Target, the chaperone FocC from Enterobacterales: MKINKLVAAISLIAASHSVFAAGGISLGATRVVYNANNKEASLTVNNKNTEQYFLVQSWVDDKNGNKKVPFAITPPLFRLNAKNENMLRIVKTAGEVPSDRESVYWVNVKSIPPMPAENGPQNVLQLAITTRIKMFYRPSGLVGKAEDAPAQLQWVHQGNELIVKNPSAYSVSLGEVKIAGKDIPGVNLVLPKDEAHYTLPAGSGGIGNVTYRAITDFGGLTNPITSEIH

Starting binder, a 77-residue minibinder: MKEPIRAYVTIITEDGKIVKVIVKVKQGDKEIEIEVSPEESSKEVDAGDLKDVETVKVEIDDDDEVEVEINFKNKKK

The two are predicted to dock like this:
């Protein structure tokens, strides 16, 4: 048999924690809430692989990947043996953060498999998985409650766009947005006191209502919320 | 005889979903890089200066499955 290609198929299924040999790392949460009342936040990292260790590299950055943010993770790099777990501690460092609203950062956890012999004669494929999850820095004393923020979203139709406005002091992560039974693709984060823009699917002009679900602090979806599009 | 292929695949997930796949393929001192997002679904590029690679294809399907395909240049049958 002659082989004229190299194929690697990699499956990442959120509902099943299926793991590739290089990506046997799982996190204990799908987002982090950093309450300002606490000196740190924590995140569990598990190596589900039965035989393989990984190096785990972790850091905090902003949405653009800029690591000059007022948060650090300890330990920033460690070996995680098979079937072991460790706890990351996320600590606020010096630097300004808003006091009147949530601010959003990303926790990155990269699993790095053991390196094959660097100068060996064989073709090599290395797989590294970086899991990015949101971290919400939540000052004390914010107006309103995080659990009420999804219902406060305001929806506007303008041209071929759907605009969602978040008047609350809390971030809202959208997990599902539907108009006339059709999903709006690419929905995600609406920052506090800010807005997000989505391109409407063809044929959805003149729409009346939106039905949506947000992602809670614990990673689940809210019940559907129906709102009028203005 | 031939310099081996080193393929470095980084899968970046966010909120349990793939948001980016970066594939770097090296042979000797030459390399190419391909980056695919779910909105693109798949991308295939010519391997440029790599001597033994014809194309690199990366595909992300609806089930968050990633396929990386490195097609080698034809040799005499």
């Amino acid at each position: 048999m002659k082989i004229n290609k190299l194929v690697a198929a990699i499956s990442l299924i959120a509902a099943s924690h299926s793991v590739f040999a290089a990506g046997g790392i799982s996190l204990g949460a799908t987002r982090v809430v950093y309450n300002a009342n606490n000196k740190e936040a924590s995140l569990t990292v598990n190596n589900k692989n039965t035989e393989q260790y990984f190096l785990v590299q972790s850091w905090v950055d902003d949405k653009n990947g800029n690591k000059k943010v007022p948060f650090a993770i300890t330990p920033p790099l460690f070996r995680l043996n098979a079937k072991n777990e460790n706890m990351l501690r996320i600590v606020k460092t010096a630097g300004e953060v808003p006091s009147d609203r949530e601010s959003v950062y990303w926790v990155n956890v990269k699993s790095i498999p053991p390196m094959p012999a660097e100068n060996g004669p064989q073709n090599v494929l290395q797989l590294a998985i970086t899991t990015r999850i949101k971290m919400f820095y939540r000052p004390s004393g914010l107006v309103g409650k995080a659990e009420d923020a999804p219902a406060q979203l305001q929806w506007v139709h303008q041209g071929n766009e759907l605009i969602v406005k978040n008047p609350s002091a809390y971030s809202v992560s959208l997990g599902e947005v539907k108009i006339a039974g059709k999903d709006i693709p690419g929905v995600n984060l609406v920052l506090p006191k800010d807005e997000a823009h989505y391109t409407l699917p063809a044929g959805s002009g003149g729409i009346g209502n939106v039905t949506y679900r947000a992602i809670t602090d614990f990673g689940g979806l809210t019940n559907p919320i129906t709102s009028e599009i203005h | 005889m031939k310099e081996p292929i080193r393929a470095y695949v980084t899968i970046i997930t966010e909120d349990g979903k793939i948001v980016k796949v970066i594939v770097k393929v090296k042979q000797g001192d030459k390399e190419i890089e391909i980056e695919v997002s779910p909105e693109e679904s798949s991308k295939e590029v010519d391997a440029g200066d790599l001597k033994d690679v014809e194309t690199v294809k990366v595909e992300i399907d609806d089930d968050d499955e990633v396929e990386v395909e490195i097609n080698f240049k034809n040799k005499k049958k």

The binder grips this site mainly by pairing backbones. Its first strand, with the loop just before it, runs alongside target Val124 to Arg132 and ends in salt bridges to target Arg132 and Lys134. Its sixth strand pairs with the target's N-terminal stretch, Asn4 to Leu12. All structures and outcomes here come from structure prediction, and nothing has been measured in an assay.

Each step makes three substitutions in the binder and is compared with the best design so far, initially the starting one.

## Step 1: positions 9, 12 and 66

The substitutions are Val9→Phe, Ile12→His and Val66→Trp. Val9 packs against target Leu125 and Leu127, Ile12 against Thr130 and Arg132, and Val66 pairs with target Ile10.

The design ranks worse. Phe9 keeps its contacts, but His12 loses Arg132 and Trp66 loses its pairing. The bulkier rings may be what shifts the binder.

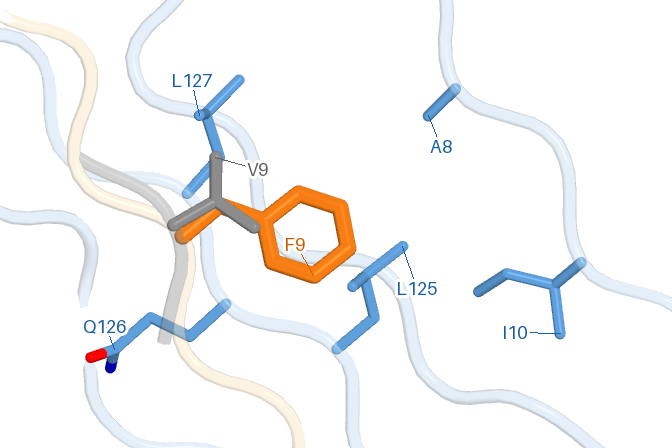
Val9→Phe near target Leu125 and Leu127, with the old side chain gray, the new one orange and target residues blue. Each close-up shows one of several predicted models, with close polar atoms joined by dashes; the discussion ignores those that don't recur across predictions.

## Step 2: positions 17, 67 and 70

Next come Lys17→Phe, Glu67→Gln and Ile70→Arg. Lys17 has no steady contact, Glu67 rests on target Val7, and Ile70 pairs with and packs against target Leu6.

This ranks far worse. Phe17 stays uninvolved, Gln67 only grazes target Ser11, and Arg70 loses Leu6. A charged side chain plausibly suits that greasy neighbour poorly.

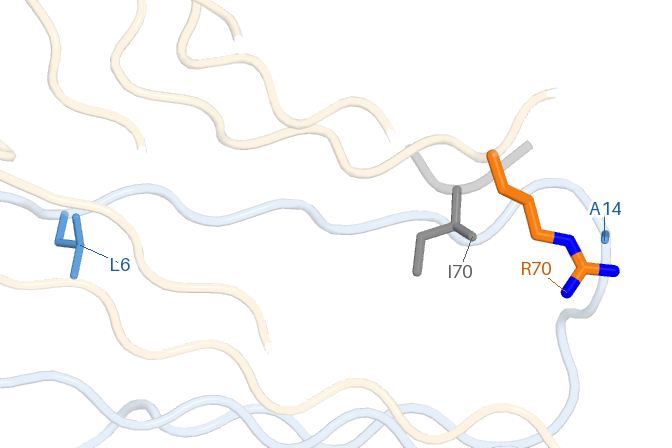
Ile70→Arg with target Leu6 and Ala14.

## Step 3: positions 6, 7 and 13

This step tries Arg6→Glu, Ala7→Ser and Thr13→Phe. Arg6 hydrogen-bonds to the target backbone at Glu118, Gly120 and Gln122. Ala7 and Thr13 are strand-paired, and Ala7 also touches target Leu125.

The ranking holds about level. Glu6 drops those hydrogen bonds and Ser7 loses Leu125, while Phe13 gains target Phe20 and Ile129. The strand pairing survives, which may explain the tolerance.

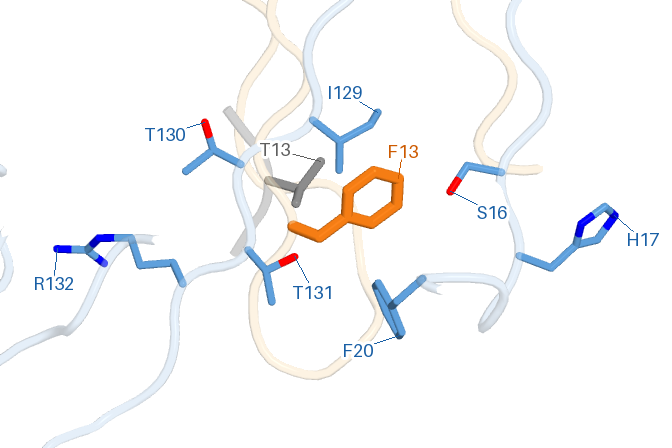
Thr13→Phe with target Phe20 and Ile129.

## Step 4: positions 4, 14 and 72

Here we have Pro4→Ser, Glu14→Gln and Phe72→Leu. Pro4 touches target Pro121, Glu14 engages Trp106 and Arg132, and Phe72 lies along target Asn4 to Leu6.

It ranks about the same. Ser4 keeps Pro121, Leu72 keeps only Asn4, and Gln14 retains just a hydrogen bond to Arg132, so that salt bridge seems dispensable.

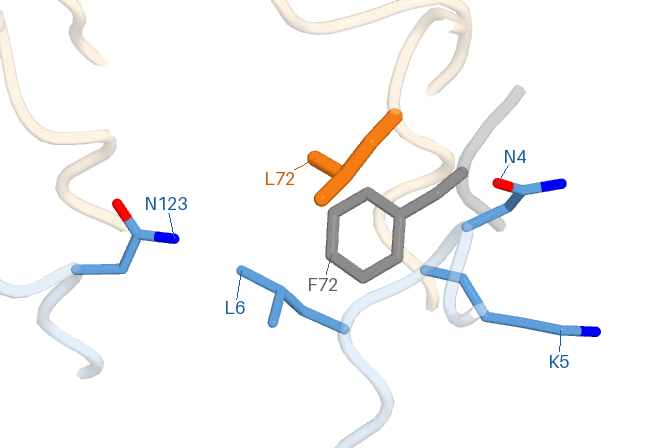
Phe72→Leu with target Asn4, Lys5 and Leu6.

## Step 5: positions 9, 18 and 76

The set is Val9→Ile, Ile18→Met and Lys76→Leu. Val9 contacts target Leu125 and Leu127, Ile18 touches target Leu12, and Lys76 has no steady partner.

The result ranks far worse, with the binder docked differently. Ile9 loses Leu127, Met18 loses Leu12, and Leu76 brushes target Val124. Lost hydrophobic packing may contribute.

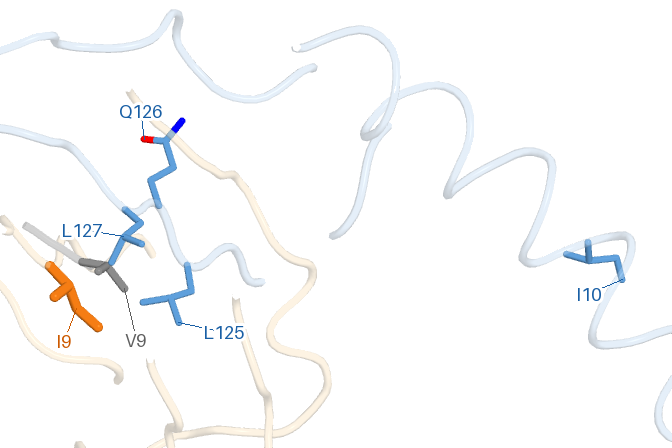
Val9→Ile with target Leu125 and Leu127.

## Step 6: positions 18, 63 and 68

Now come Ile18→Val, Asp63→Arg and Val68→His. Ile18 packs on target Leu12, which Asp63 only skims, and Val68 pairs with target Ala8.

This one ranks far worse. Val18 and Arg63 have no steady contact, and His68 pairs with Leu12 instead of Ala8, suggesting that the sixth strand's pairing has slipped.

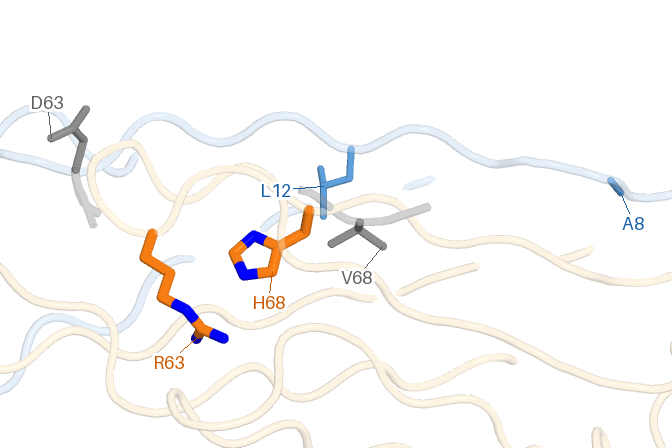
Val68→His and Asp63→Arg with target Ala8 and Leu12.

## Step 7: positions 6, 9 and 11

The binder takes Arg6→Gln, Val9→Lys and Ile11→Val. Arg6 bonds to the target's 118–122 loop, Val9 touches Leu125 and Leu127, and Ile11 packs among target Ile10, Leu12, Leu127 and Ile129.

It ranks far worse. Gln6 loses the loop, Lys9 trades Leu125 for Leu12, and Val11 keeps only its backbone bonds. A shortened side chain and a new charge probably both sit badly in this hydrophobic patch.

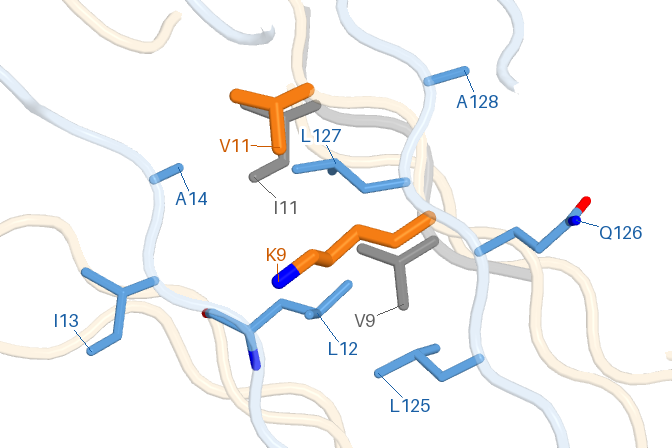
Ile11→Val and Val9→Lys with target Leu12, Leu125 and Leu127.

## Step 8: positions 8, 9 and 54

The substitutions are Tyr8→Leu, Val9→Gln and Glu54→Asp. Tyr8 lies on target Gln126, Val9 on Leu125 and Leu127, and Glu54 has no steady contact.

The design ranks better, and all three are carried forward. Leu8 adds Leu127, Gln9 keeps Leu127 and its pairing, and Asp54 stays uninvolved. Binder Thr10 gains target Ala128 and binder Val68 takes over Leu125, although binder Ile11 leaves target Ile10 and Leu12. Closer packing along the main strand may be the benefit, but no substitution can be credited alone.

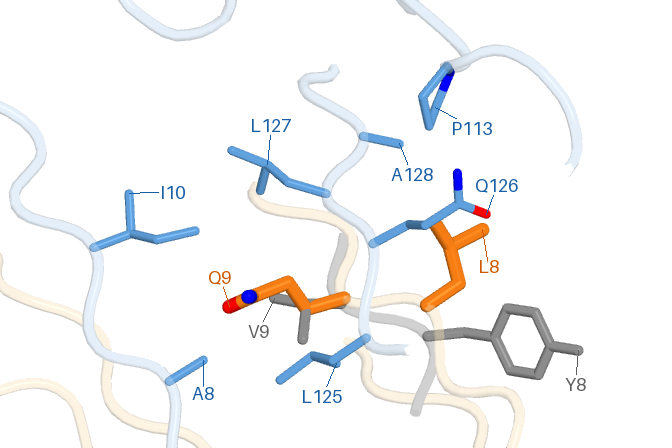
Val9→Gln and Tyr8→Leu with target Leu125, Gln126 and Leu127.

## Step 9: positions 6, 7 and 63

Next are Arg6→Tyr, Ala7→Gly and Asp63→Asn. Arg6 bonds to target Gly120 and Gln122, Ala7 touches Leu125, and Asp63 grazes target Ser11 and Leu12.

The ranking barely moves. Tyr6 packs on target Met115, Pro116 and Val124 and hydrogen-bonds to Gln126, Gly7 keeps only its pairing, and Asn63 remains marginal. Gains and losses may cancel.

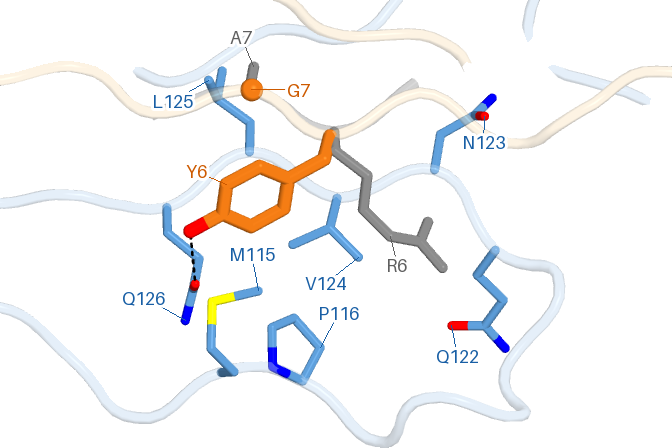
Arg6→Tyr and Ala7→Gly with target Met115, Pro116, Val124 and Gln126.

## Step 10: positions 11, 15 and 72

This step combines Ile11→Val, Asp15→Asn and Phe72→Tyr. Ile11 packs on target Leu127 and pairs with Ala128 and Thr130, Asp15 forms a salt bridge with Lys134, and Phe72 contacts target Asn4 and Lys5.

It ranks far worse, in a different pose. Val11 swaps Leu127 for Ile129 and loses the Ala128 pairing, neutral Asn15 cannot form the salt bridge, and Tyr72 disengages. Any of these losses could matter.

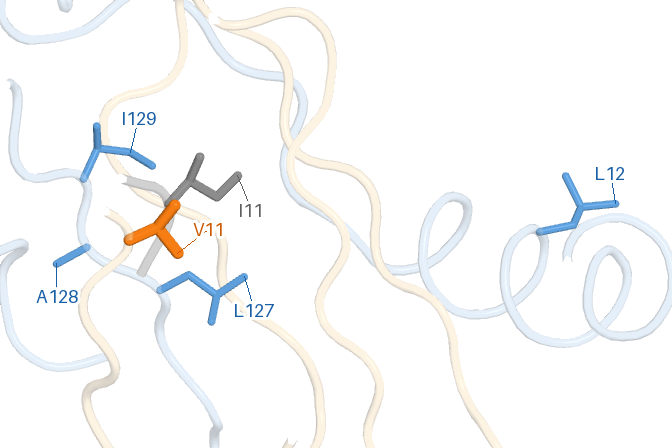
Ile11→Val with target Leu127, Ala128 and Ile129.

## Step 11: positions 16, 70 and 74

Here the binder gets Gly16→Asn, Ile70→Val and Asn74→Gln. Gly16 grazes target Ala14, Ile70 holds target Leu6, and Asn74 brushes target Asn4.

The outcome ranks far worse, and the binder settles differently. Asn16 reaches target Thr30, while Val70 and Gln74 have no steady contact. Losing Leu6 may hurt, as may replacing a flexible loop glycine.

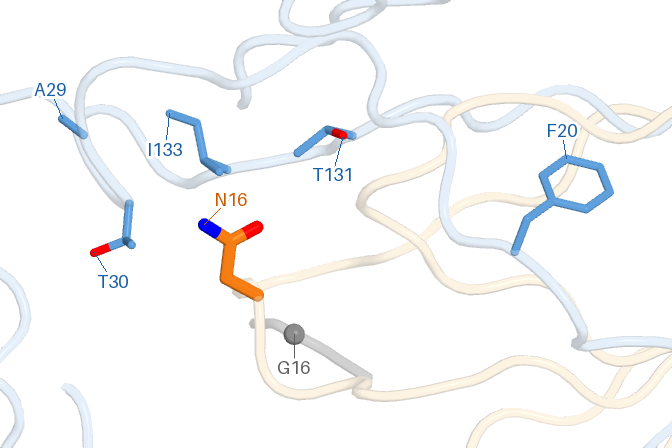
Gly16→Asn with target Thr30.

## Step 12: positions 5, 12 and 63

The trio is Ile5→Val, Ile12→Thr and Asp63→Asn. Ile5 contacts target Asn123 and pairs with Val124, Ile12 packs on Thr130 and Arg132, and Asp63 skims target Ser11 and Leu12.

This ranks better, and all three are kept. Val5 and Thr12 preserve their contacts, and Asn63 has none. As the binder shifts, its Leu8 gains target Ala128 while its Ile18 and Asp64 release target Leu12. Threonine keeps a strand-friendly branched shape and may suit its polar neighbours better, though the contacts do not settle the cause.

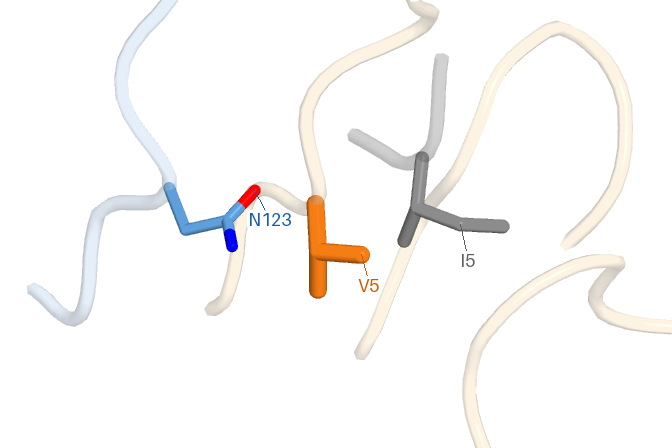
Ile5→Val with target Asn123.

## Step 13: positions 5, 9 and 11

Now we try Val5→Tyr, Gln9→Ser and Ile11→Pro. Val5 sits against target Asn123, while Gln9 and Ile11 both pack on Leu127 within the paired strand.

The design ranks far worse and docks differently. Tyr5 keeps its contacts, Ser9 loses Leu127, and Pro11 still packs but loses the Ala128 pairing. Proline has no backbone NH to donate, so it probably interrupts the sheet.

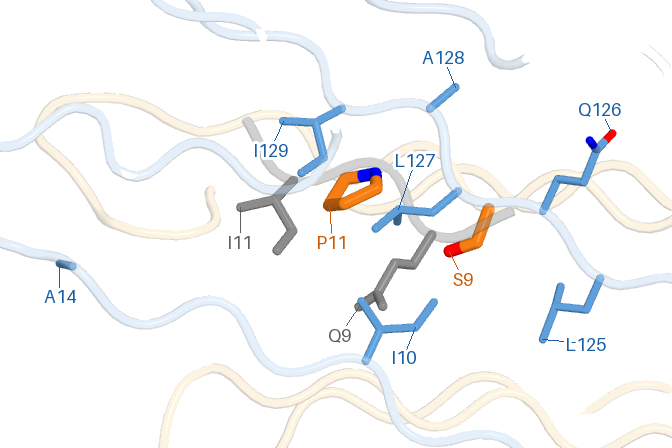
Ile11→Pro and Gln9→Ser with target Leu127, Ala128 and Ile129.

## Step 14: positions 5, 72 and 77

The substitutions are Val5→Ile, Phe72→Leu and Lys77→Asn. Val5 and Phe72 both touch target Asn123, and Lys77 has no steady partner.

It ranks about the same. Ile5 matches the valine's contacts, Leu72 moves to target Ala8, and Asn77 stays free. Either branched residue seems to serve at position 5.

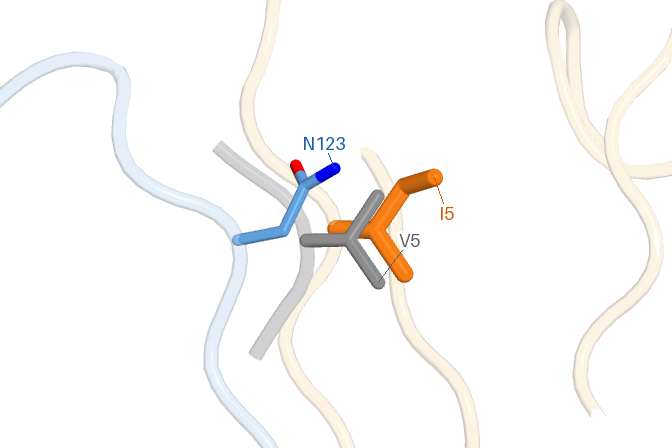
Val5→Ile with target Asn123.

## Step 15: positions 8, 9 and 11

This step brings Leu8→Phe, Gln9→Phe and Ile11→Met. Leu8 packs on target Pro113 and Gln126 to Ala128, and the other two on Leu127.

The result ranks far worse. Phe8 retains only Gln126, Met11 trades Leu127 for target Ile10, and Phe9 adds Ile10 and Leu125. The extra bulk seems to disturb the main strand's fit, as binder Thr10 and Val68 also lose their packing.

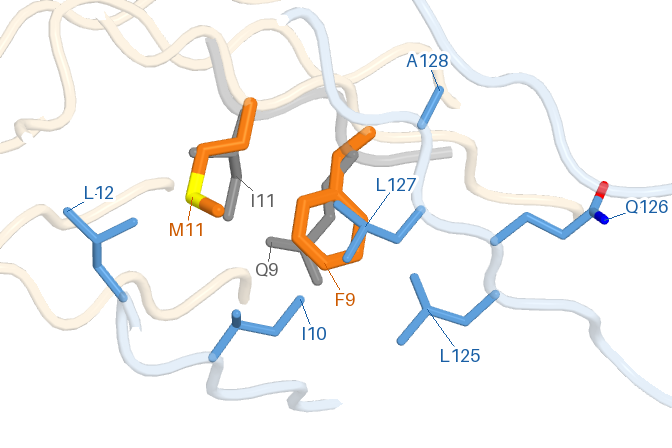
Gln9→Phe and Ile11→Met with target Ile10, Leu125 and Leu127, the old binder laid onto the new pose.

## Step 16: positions 9, 64 and 66

Next come Gln9→His, Asp64→Asn and Val66→Ile. Gln9 touches target Leu127, Asp64 grazes target Ser16 and His17, and Val66 grazes target Ala14.

This ranks far worse, despite new contacts. His9 adds target Ile10 and Leu125, while Asn64 and Ile66 pair with Leu12 and Ile10. Binder Val5, Ala7 and Leu8 each lose some packing, which may outweigh those gains.

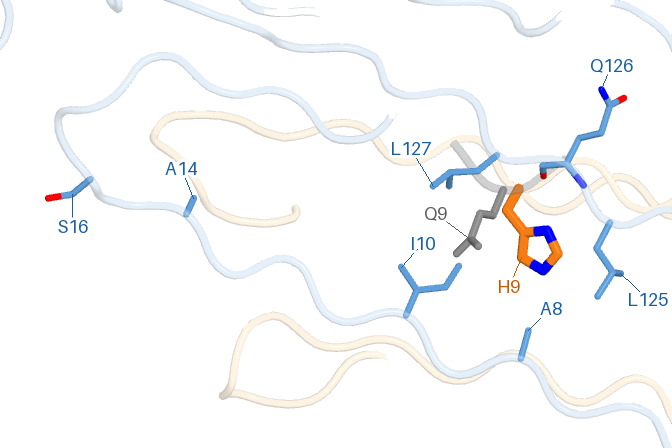
Gln9→His with target Ile10, Leu125 and Leu127.

## Step 17: positions 12, 65 and 69

The set is Thr12→Ser, Glu65→Arg and Glu69→Met. Thr12 packs on target Thr130 and Arg132, Glu65 brushes target His17, and Glu69 has no steady contact.

It ranks worse. Ser12 only skims Thr130, Arg65 grazes target Ala9 to Ser11, and Met69 gains target Lys5 and Val7. Without threonine's methyl group, serine may be too small to pack here.

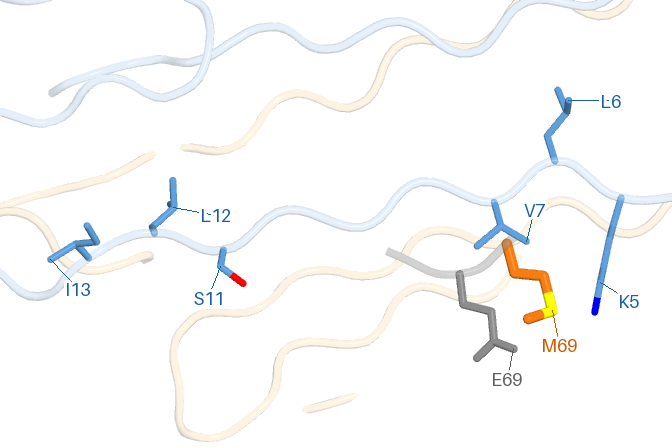
Glu69→Met with target Lys5 and Val7.

## Step 18: positions 17, 64 and 65

Here we have Lys17→Arg, Asp64→Asn and Glu65→Gln. Lys17 has no steady partner, Asp64 skims target Ser16, and both acids skim target His17.

The ranking is essentially unchanged. Arg17 stays free, Asn64 pairs with target Leu12, and Gln65 packs on Ser11, while binder Glu14 loses its bond to target Trp106. Added N-terminal contact again brings no evident benefit.

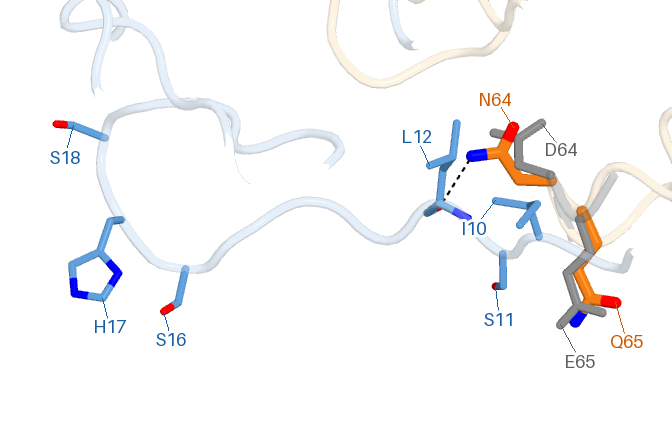
Asp64→Asn and Glu65→Gln with target Ser11, Leu12 and His17.

## What this target wants

The best design overall comes from step 12. It carries Ile5→Val, Tyr8→Leu, Val9→Gln, Ile12→Thr, Glu54→Asp and Asp63→Asn, ranks better than the start, and has a confidently predicted interface.

Final binder: MKEPVRALQTITTEDGKIVKVIVKVKQGDKEIEIEVSPEESSKEVDAGDLKDVDTVKVEIDDNDEVEVEINFKNKKK

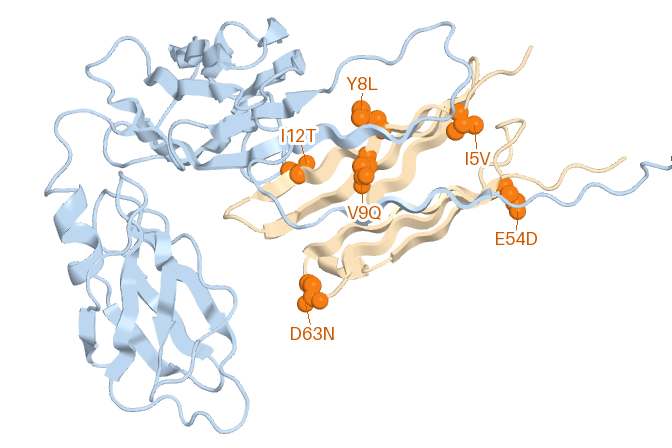
The final complex, with the target pale blue, the binder pale orange and side chains that differ from the start as orange spheres.

The predictions favor an unbroken pairing of binder residues 5 to 13 with target Val124 to Arg132. Within it, they favor Val or Ile at 5, Leu at 8 against target Pro113 and Gln126 to Ala128, Gln at 9 and Ile at 11 on Leu127, and Thr at 12 against Thr130 and Arg132. Binder Glu14 and Asp15 complement target Arg132 and Lys134, though a neutral Gln14 appears tolerated. Binder Val68 covers target Leu125, and positions 6 and 7 accept varied side chains.

The predictions disfavor replacing Ile11 or Ile70, putting a ring or a charge at 9, and using His or Ser at 12. Extra contacts with the target's N-terminal stretch do not seem worth any loss along the main strand. Because substitutions always come in threes, each of these preferences is an inference.